# Antibody replacements against a bacterial DUF2442 domain-containing protein

Target: MYPSVISVSPLNDYKLLLVFETSEKRIFDVAPYLNTGKFAELRNPSVFHTVTVKFDTIEWSNQLDIDPEFLYEKSVKAEA

Starting Fv, numbered sequentially along each chain: VH: EVQLVESGGGLVQPGGSLRLSCAASGFGLGFYRMHWVRQAPGKGLEWVASILTGLGSTSYADSVKGRFTISADTSKNTAYLQMNSLRAEDTAVYYCARLGRDYKNYWGQGTLVTVSS VL: DIQMTQSPSSLSASVGDRVTITCRASQSIRSYLAWYQQKPGKAPKLLIYSASNLKSGVPSRFSGSRSGTDFTLTISSLQPEDFATYYCQQAYSYSATFGQGTKVEIK

Folding the sequences together gives this model.
């Protein structure tokens, strides 16, 4: 089972605060992927900040998305 | 345009091996779980294996555990299914697919594997 | 393992008939269920995702519903192009288990 994303908030330094359907809050770092294909467009802050929840994951205005399982496995627990 | 193209199917004797390939275009394979699904002649769809390609997390159906290995090479944007110790009951069309919970659902055309003595 | 029990295995129907196909999951999968149509020699085509959401381009005569672990695909008025085999698939886990399929044949 992998949880769906229910909320996303962009943070500084290409990080995202994600909330999953389990109520778990996690930080996903986009920076490692910014040299890869369409992710390079996210270097523009105006594009990066368009991120929103779409269905069970996140999507930017350029229609880039990421599998929610990938987001969960590569994110780290947000500090309480 | 998203495309998945399977290749590597053919005729093989029982106990033999084949390696199937799934070449992806229109998206980066490394961010997604990719699946192999097979369909024996006149039968239903059977899930075989999956891999979260960039992370290497795998899952297998009980019917193929220990005989099949799913893998990916993200630099070639390609997933693979190594099939060993093949049996007659492995005869099927093998589909590569990107499956999820939403509308973004993509299948290849399938490649036929025939295991016959 | 999540088992998907699909029924009926086949049915015969006439153009214009209302057709209902059901799937039952062996455990809760929430609404994470897809319905596919497959014609001979072709890969499956997604009709419905997340139990009840119609994929863009799929005719409105197709609909899906959920009650607990029971899921239903309905074709409100069967058309000639709808004679095919239909599958449900759970998208809850990473094993992507399918139902056995329902062949819809011309009466």
């Amino acid at each position: 089972m992998y949880p769906s994303v229910i909320s996303v908030s962009p943070l500084n330094d290409y990080k995202l605060l994600l909330v999953f359907e389990t109520s778990e809050k996690r930080i996903f770092d986009v920076a490692p992927y910014l040299n890869t294909g369409k992710f390079a467009e996210l270097r523009n802050p105006s594009v990066f900040h368009t991120v929103t929840v779409k269905f069970d994951t996140i999507e930017w205005s350029n229609q880039l998305d990421i599998d929610p399982e990938f987001l969960y496995e590569k994110s780290v627990k947000a500090e309480a | 345009e998203v495309q998945l193209v399977e290749s590597g199917g053919g005729l093989v004797q029982p106990g033999g091996s084949l390696r199937l390939s799934c070449a992806a275009s229109g998206f980066g394979l490394g961010f997604y779980r990719m699946h192999w699904v097979r369909q024996a002649p006149g039968k239903g769809l059977e899930w075989v294996a999956s891999i979260l390609t960039g992370l290497g997390s795998t899952s297998y159906a009980d019917s193929v555990k220990g005989r099949f290995t799913i893998s990916a090479d993200t630099s070639k944007n390609t997933a693979y299914l190594q099939m060993n110790s093949l049996r007659a009951e492995d005869t099927a069309v093998y589909y590569c697919a990107r499956l999820g919970r939403d509308y973004k659902n993509y299948w290849g055309q399938g490649t036929l594997v025939t295991v016959s003595s | 393992d999540i088992q998907m029990t699909q029924s009926p295995s086949s049915l015969s129907a006439s153009v214009g008939d209302r057709v209902t196909i059901t799937c039952r999951a062996s455990q809760s999968i929430r609404s994470y269920l897809a319905w596919y149509q497959q014609k001979p020699g072709k890969a499956p085509k997604l009709l419905i995702y997340s139990a009840s959401n119609l994929k863009s381009g799929v005719p409105s005569r197709f609909s899906g519903s959920r009650s607990g672990t029971d899921f239903t695909l309905t074709i409100s008025s069967l058309q000639p192009e709808d004679f095919a085999t239909y599958y449900c698939q759970q998208a809850y886990s990473y094993s992507a288990t399918f139902g056995q399929g329902t062949k819809v044949e011309i009466k």

All structures and binding effects here were computed, and none is an experimental finding.

## The N-terminus and the helical edge

The first mutant combined L:Tyr32 to Met (CDR-L1) with L:Tyr92 to Ile (CDR-L3); H: and L: mark heavy- and light-chain residues, and target residues have no prefix. L:Tyr32 had hydrogen-bonded to Ser4 and Glu21, and L:Tyr92 had rested against Met1. Modelled with the target, the mutant seemed no different as a binder. L:Ile92 kept its contact and L:Met32 made none, suggesting those hydrogen bonds were dispensable here.

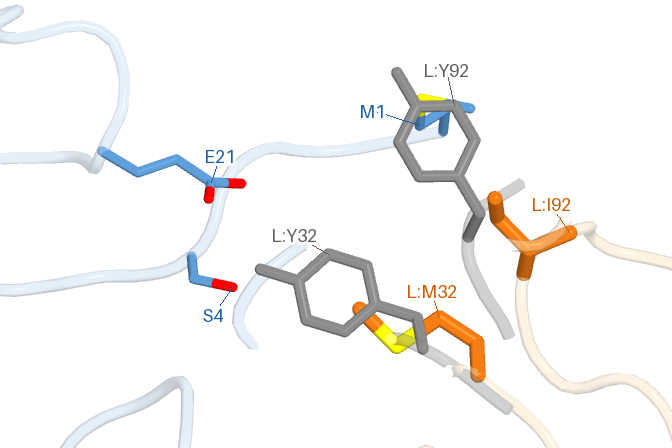
L:Tyr92 to Ile and L:Tyr32 to Met near Met1, Ser4 and Glu21, with old side chains gray, new ones orange and target residues blue. Each close-up shows one of several predicted models, with close polar atoms joined by dashes; the description keeps to bonds found in a majority of the models.

The starting design remained the parent for H:Leu55 to Tyr (CDR-H2), again with L:Tyr92 to Ile beside Met1. The leucine had lain against helical Phe70, Glu73 and Lys74. The predicted hold on the target loosened. H:Tyr55 hydrogen-bonded to Glu73 but left Phe70 and Lys74, probably a poor exchange for nonpolar packing.

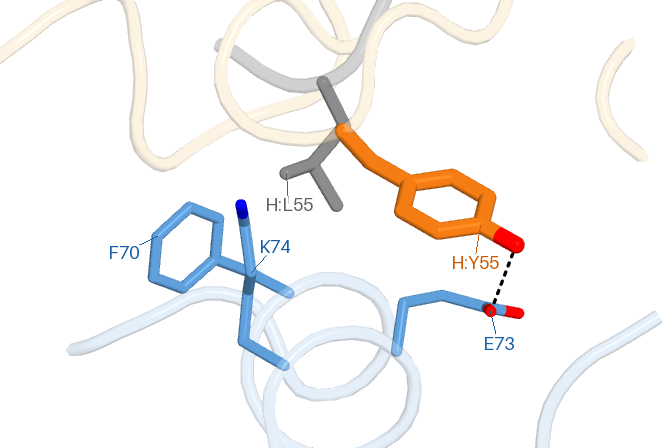
H:Leu55 to Tyr near Phe70, Glu73 and Lys74.

H:Leu29 to Ile changed a CDR-H1 residue with no lasting target contact. Here, predicted binding stayed where it was. Isoleucine did not engage the target either.

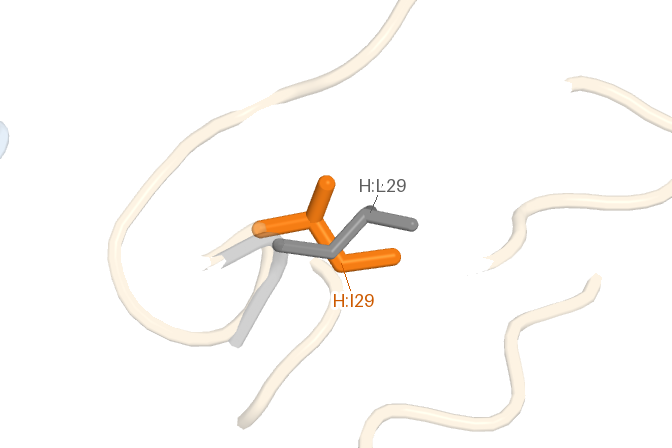
H:Leu29 to Ile, with no target residue close enough to draw.

H:Arg98 to Ser (CDR-H3) came with L:Tyr94 to Asn (CDR-L3). The arginine had formed a salt bridge with Asp65, while the tyrosine had grazed Met1 and Glu69. The computed verdict was unfavorable. L:Asn94 only brushed Glu69, and H:Ser98 reached nothing, making the lost salt bridge the likelier cause.

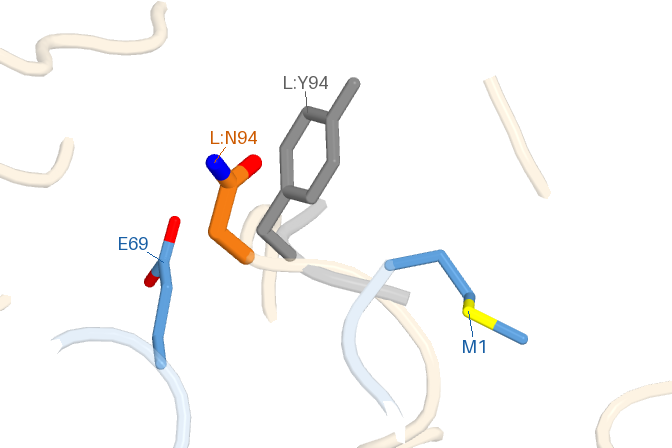
L:Tyr94 to Asn near Met1 and Glu69.

Next came H:Gly28 to Asp (CDR-H1) and L:Tyr92 to Trp. The glycine had made no steady contact, and the tyrosine had met Met1. All told, this mutant was predicted to bind more strongly, and it became the parent. H:Asp28 skimmed Thr36, Gly37 and Phe39, while L:Trp92 stayed against Met1. The larger ring may have covered the methionine better, but neither replacement was tested alone.

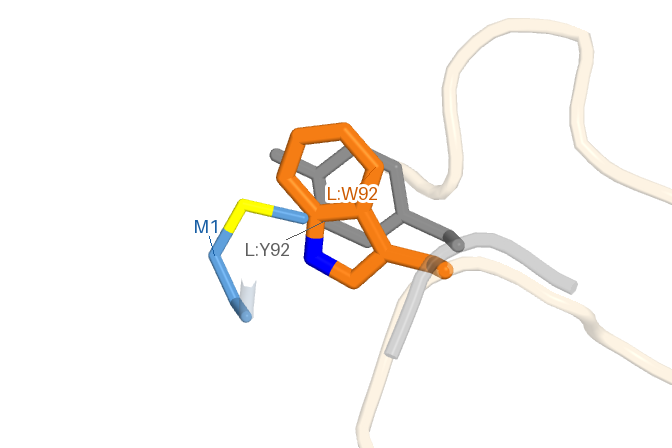
L:Tyr92 to Trp beside Met1.

## The aromatic patch and the Phe55 loop

H:Phe31 to Lys (CDR-H1) was paired with L:Tyr94 to Glu. The phenylalanine had nestled among Tyr33, Phe39, Ile66 and Phe70, with a backbone hydrogen bond to Asp67. The tyrosine had touched Met1, Tyr2 and Glu69 and bonded to the Met1 backbone. The pair was modelled as affinity-neutral. H:Lys31 retained Tyr33 and Phe70, perhaps through its aliphatic stem, and L:Glu94 sat near the like-charged Glu69. The contacts did not explain why these losses cost so little.

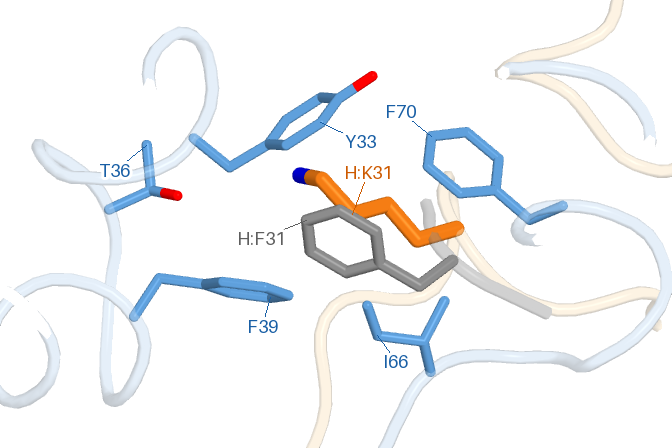
H:Phe31 to Lys near Tyr33, Phe39, Ile66 and Phe70.

H:Asp102 to Ala and H:Lys104 to Tyr both fell in CDR-H3. The aspartate had touched Phe55 close to Asp56, and the lysine had formed salt bridges with Glu59 and Asp65. In the modelled complex, the mutant appeared a weaker binder. H:Ala102 kept Phe55, while H:Tyr104 contacted Phe55, Glu59 and Asp65 and hydrogen-bonded to Glu59. A neutral ring probably could not substitute for a positive charge between these acids.

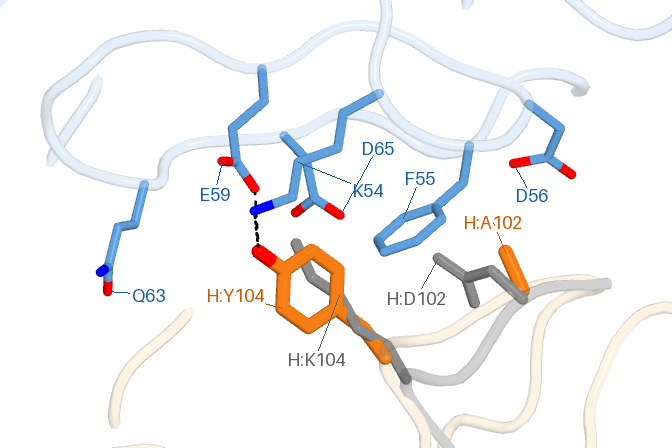
H:Lys104 to Tyr and H:Asp102 to Ala near Phe55, Asp56, Glu59 and Asp65.

H:Asp102 to Ser was then made alone, at the same spot beside Phe55 and Asp56. The predicted hold tightened greatly, and this mutant became the parent. Serine preserved the Phe55 contact without setting a negative charge next to Asp56, so relief of repulsion was the likely reason. By extension, the preceding mutant had probably suffered from its replacement at H:104.

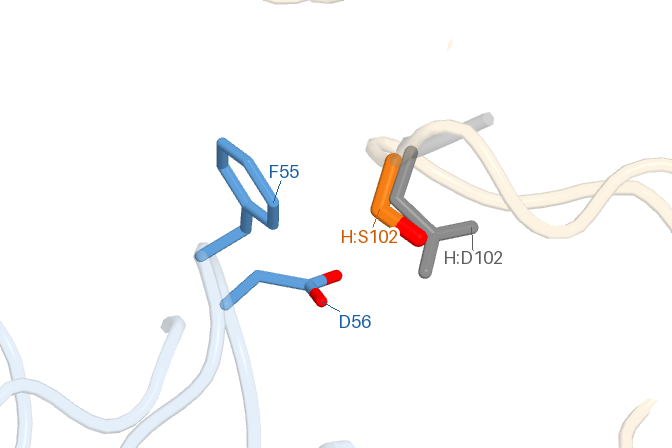
H:Asp102 to Ser near Phe55 and Asp56.

H:Asp28 to Thr accompanied H:Ser102 to Asn, at residues that had grazed Thr36 and rested against Phe55, respectively. For this pair, computed binding got worse. H:Thr28 still grazed Thr36, and H:Asn102 added a hydrogen bond to Asp56, but H:Phe31 lost its Ile66 contact and its backbone bond to Asp67. Either replacement could have been responsible.

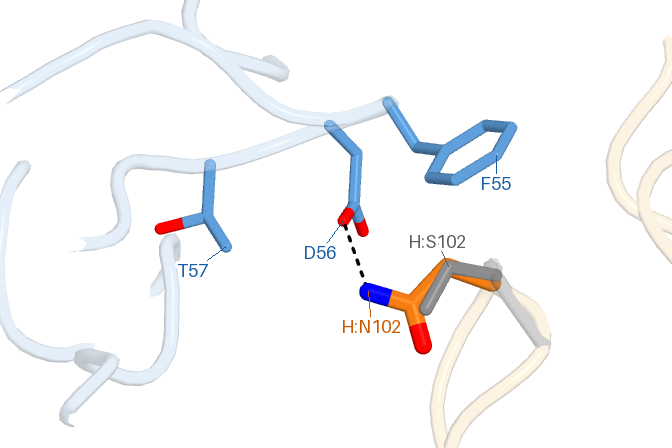
H:Ser102 to Asn near Phe55, Asp56 and Thr57.

## Glu69, Tyr2 and their neighbors

L:Tyr94 to Arg replaced the ring lying against Met1, Tyr2 and Glu69. The predicted verdict was neutral. Arginine made a salt bridge with Glu69 but gave up the N-terminal contacts, possibly an even trade.

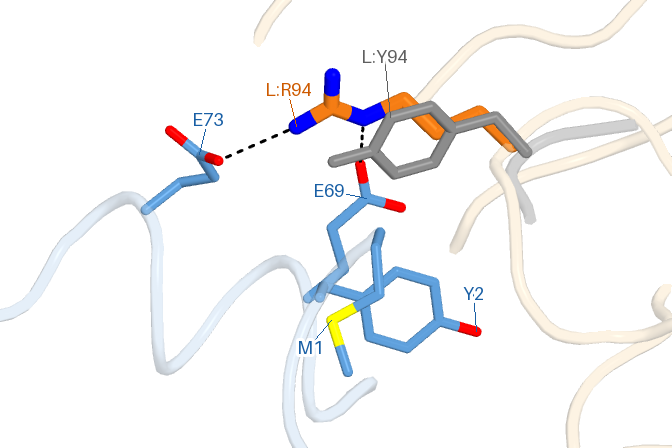
L:Tyr94 to Arg near Met1, Tyr2, Glu69 and Glu73.

H:Tyr103 to Lys altered a CDR-H3 residue in only glancing contact with Lys54, Phe55 and Glu59. Overall, the mutant was expected to bind no differently. Lysine found no steady partner, suggesting that this position contributed little.

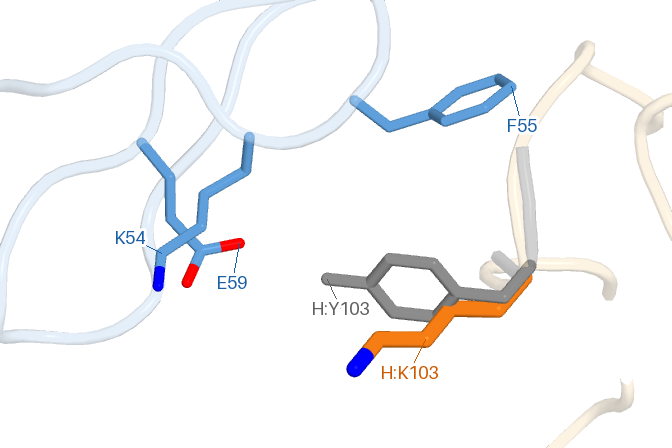
H:Tyr103 to Lys near Lys54, Phe55 and Glu59.

H:Arg101 to Tyr (CDR-H3) replaced a side chain that had lain along Tyr2 and hydrogen-bonded to its backbone and to Ser4. The prediction classed it as affinity-reducing. Tyrosine settled against Phe55 and Asp56 instead, and L:Tyr32 lost its bond to Glu21. Arginine's reach and hydrogen-bond donors apparently mattered for anchoring the N-terminus.

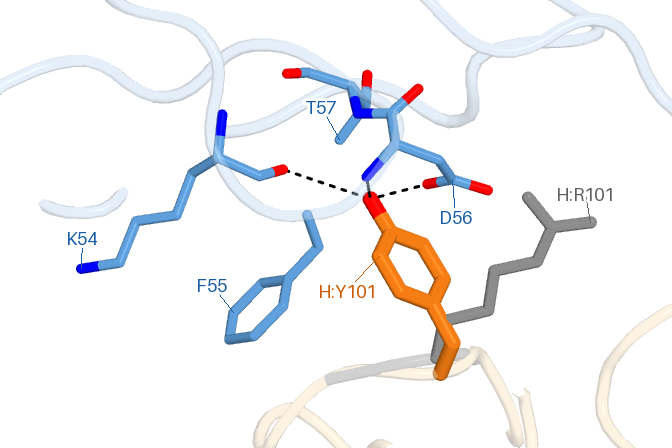
H:Arg101 to Tyr near Lys54, Phe55, Asp56 and Thr57, with the old binder laid onto the new pose.

H:Leu55 to Arg was combined with H:Arg98 to Lys. The leucine had covered Phe70, Glu73 and Lys74, and the arginine had paired with Asp65. Modelled in complex, this mutant seemed a far weaker binder. H:Arg55 left Phe70 and put its charge beside Lys74, while H:Lys98 made no lasting contact. Both plausibly hurt, and keeping a positive charge at H:98 had not preserved the salt bridge.

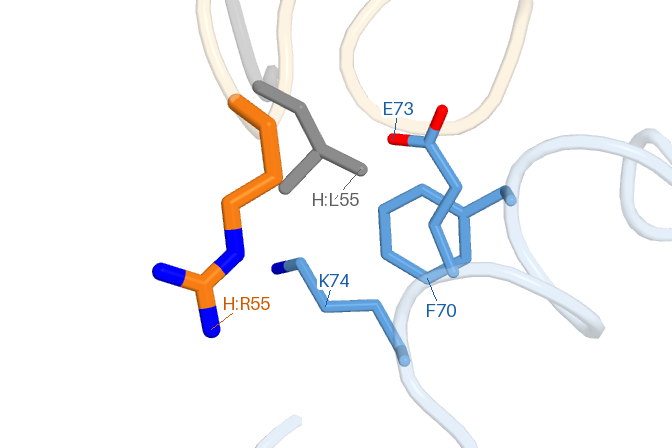
H:Leu55 to Arg near Phe70, Glu73 and Lys74.

H:Gly30 to Phe and H:Arg33 to Asn both lay in CDR-H1. The glycine had skimmed Phe70, while the arginine had formed a backbone hydrogen bond with Asp67 and a salt bridge with Glu69. The modelled hold loosened sharply. H:Phe30 leaned against Phe70, but H:Asn33 scarcely reached either acid. Losing the arginine's bonds was the likely cost, although replacing glycine may also have strained the loop.

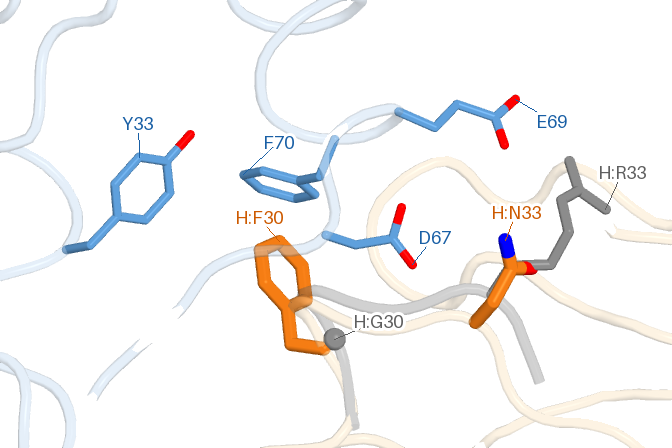
H:Arg33 to Asn and H:Gly30 to Phe near Tyr33, Asp67, Glu69 and Phe70.

H:Arg101 to Met came with L:Arg30 to Gln (CDR-L1). The former arginine had bonded to Tyr2 and Ser4, the latter to Glu21 through a salt bridge. Here, predicted binding got much worse. H:Met101 only brushed Tyr2, Phe55 and Asp56, L:Gln30 only brushed Glu21, and L:Tyr94 slipped off Met1 and Tyr2. Removing both charges probably undermined this side of the interface, though their shares could not be separated.

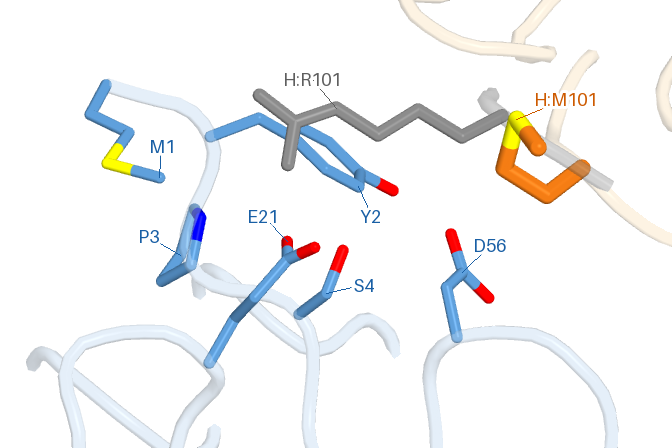
H:Arg101 to Met near Tyr2, Ser4, Glu21 and Asp56.

## Around Asp65 and Ser4

H:Lys104 to Arg was paired with L:Ala91 to Ser (CDR-L3). The lysine had bridged Glu59 and Asp65, and the alanine had grazed Tyr2. The computed verdict was neutral. Arginine kept the salt bridges and added a hydrogen bond to the Gln63 backbone, while serine still grazed Tyr2. Either positive side chain seemed to serve at H:104.

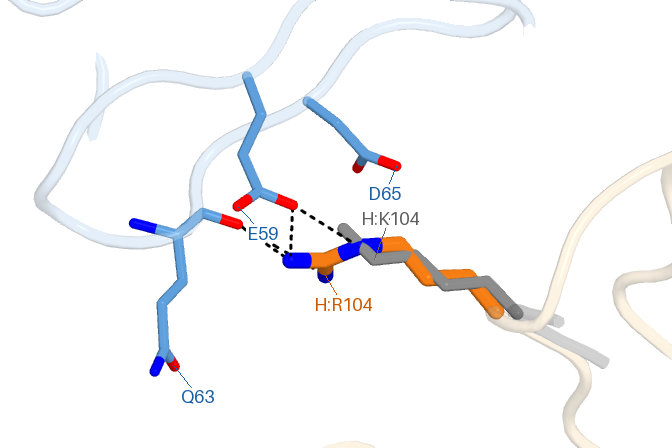
H:Lys104 to Arg near Glu59, Gln63 and Asp65.

H:Ser102 to His accompanied L:Tyr32 to His. The serine had touched Phe55, and the tyrosine had bonded to Ser4 and Glu21. On balance, the mutant was predicted to bind more weakly. H:His102 kept Phe55, while L:His32 merely brushed Ser4. Since the same bonds had been lost earlier without evident cost, bulk at H:102 was a plausible but unisolated cause.

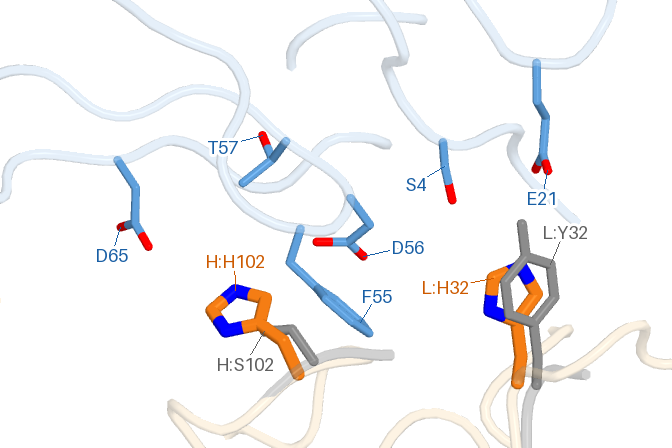
H:Ser102 to His and L:Tyr32 to His near Ser4, Glu21, Phe55 and Asp56.

H:Tyr32 to His (CDR-H1) was combined with L:Tyr94 to Thr. H:Tyr32 had lain along Asp65, Ile66 and Asp67, hydrogen-bonding to the side chain and backbone of Asp65. L:Tyr94 had touched Met1, Tyr2 and Glu69. The pair was modelled as affinity-enhancing and was carried forward. H:His32 kept the loop contacts but bonded to Asp67 instead, and L:Thr94 retained only Tyr2. The smaller residues may have fitted better, but the contacts did not clearly explain the gain.

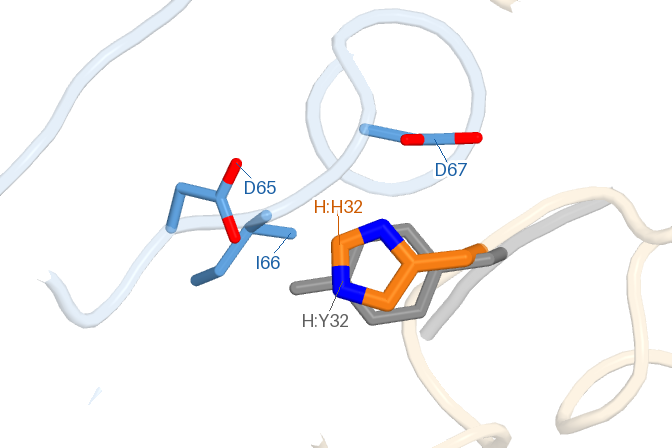
H:Tyr32 to His near Asp65, Ile66 and Asp67.

## The assembled interface

That last mutant was the best design, predicted to bind far better than the start and with a confidently modelled interface. It carried H:Gly28 to Asp, H:Tyr32 to His, H:Asp102 to Ser, L:Tyr92 to Trp and L:Tyr94 to Thr.

Final sequence: VH: EVQLVESGGGLVQPGGSLRLSCAASGFDLGFHRMHWVRQAPGKGLEWVASILTGLGSTSYADSVKGRFTISADTSKNTAYLQMNSLRAEDTAVYYCARLGRSYKNYWGQGTLVTVSS VL: DIQMTQSPSSLSASVGDRVTITCRASQSIRSYLAWYQQKPGKAPKLLIYSASNLKSGVPSRFSGSRSGTDFTLTISSLQPEDFATYYCQQAWSTSATFGQGTKVEIK

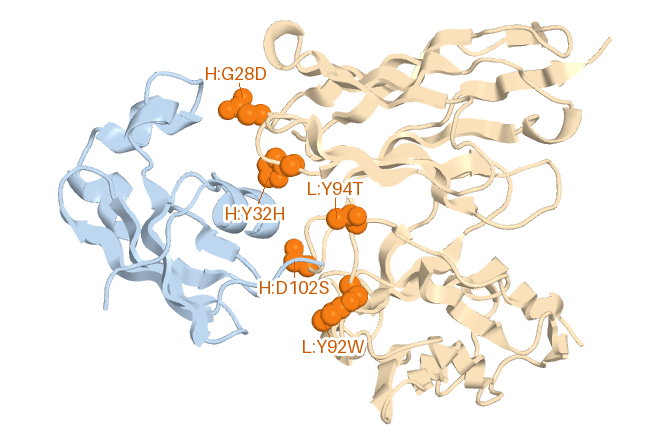
The whole final complex, with the target pale blue, the binder pale orange and side chains that differ from the start as orange spheres.

The predictions favored positive side chains facing this target's acids: arginine at H:33 for Glu69, H:98 for Asp65 and L:30 for Glu21, and lysine or arginine at H:104 for Glu59 and Asp65. Much of that evidence came from paired replacements. Single replacements supported arginine at H:101, anchoring Tyr2 and Ser4, and the small, neutral serine at H:102, beside Phe55 and Asp56.

Leucine was preferred at H:55, against Phe70. Aspartate at H:28 with tryptophan at L:92, and histidine at H:32 with threonine at L:94, were favored as pairs. H:29, H:31, H:103 and L:94 tolerated the neutral replacements described, leaving some room for variation. The models argued against negative charge near Asp56, positive charge near Lys74, and giving up the heavy chain's salt bridges for additional packing or hydrogen bonds.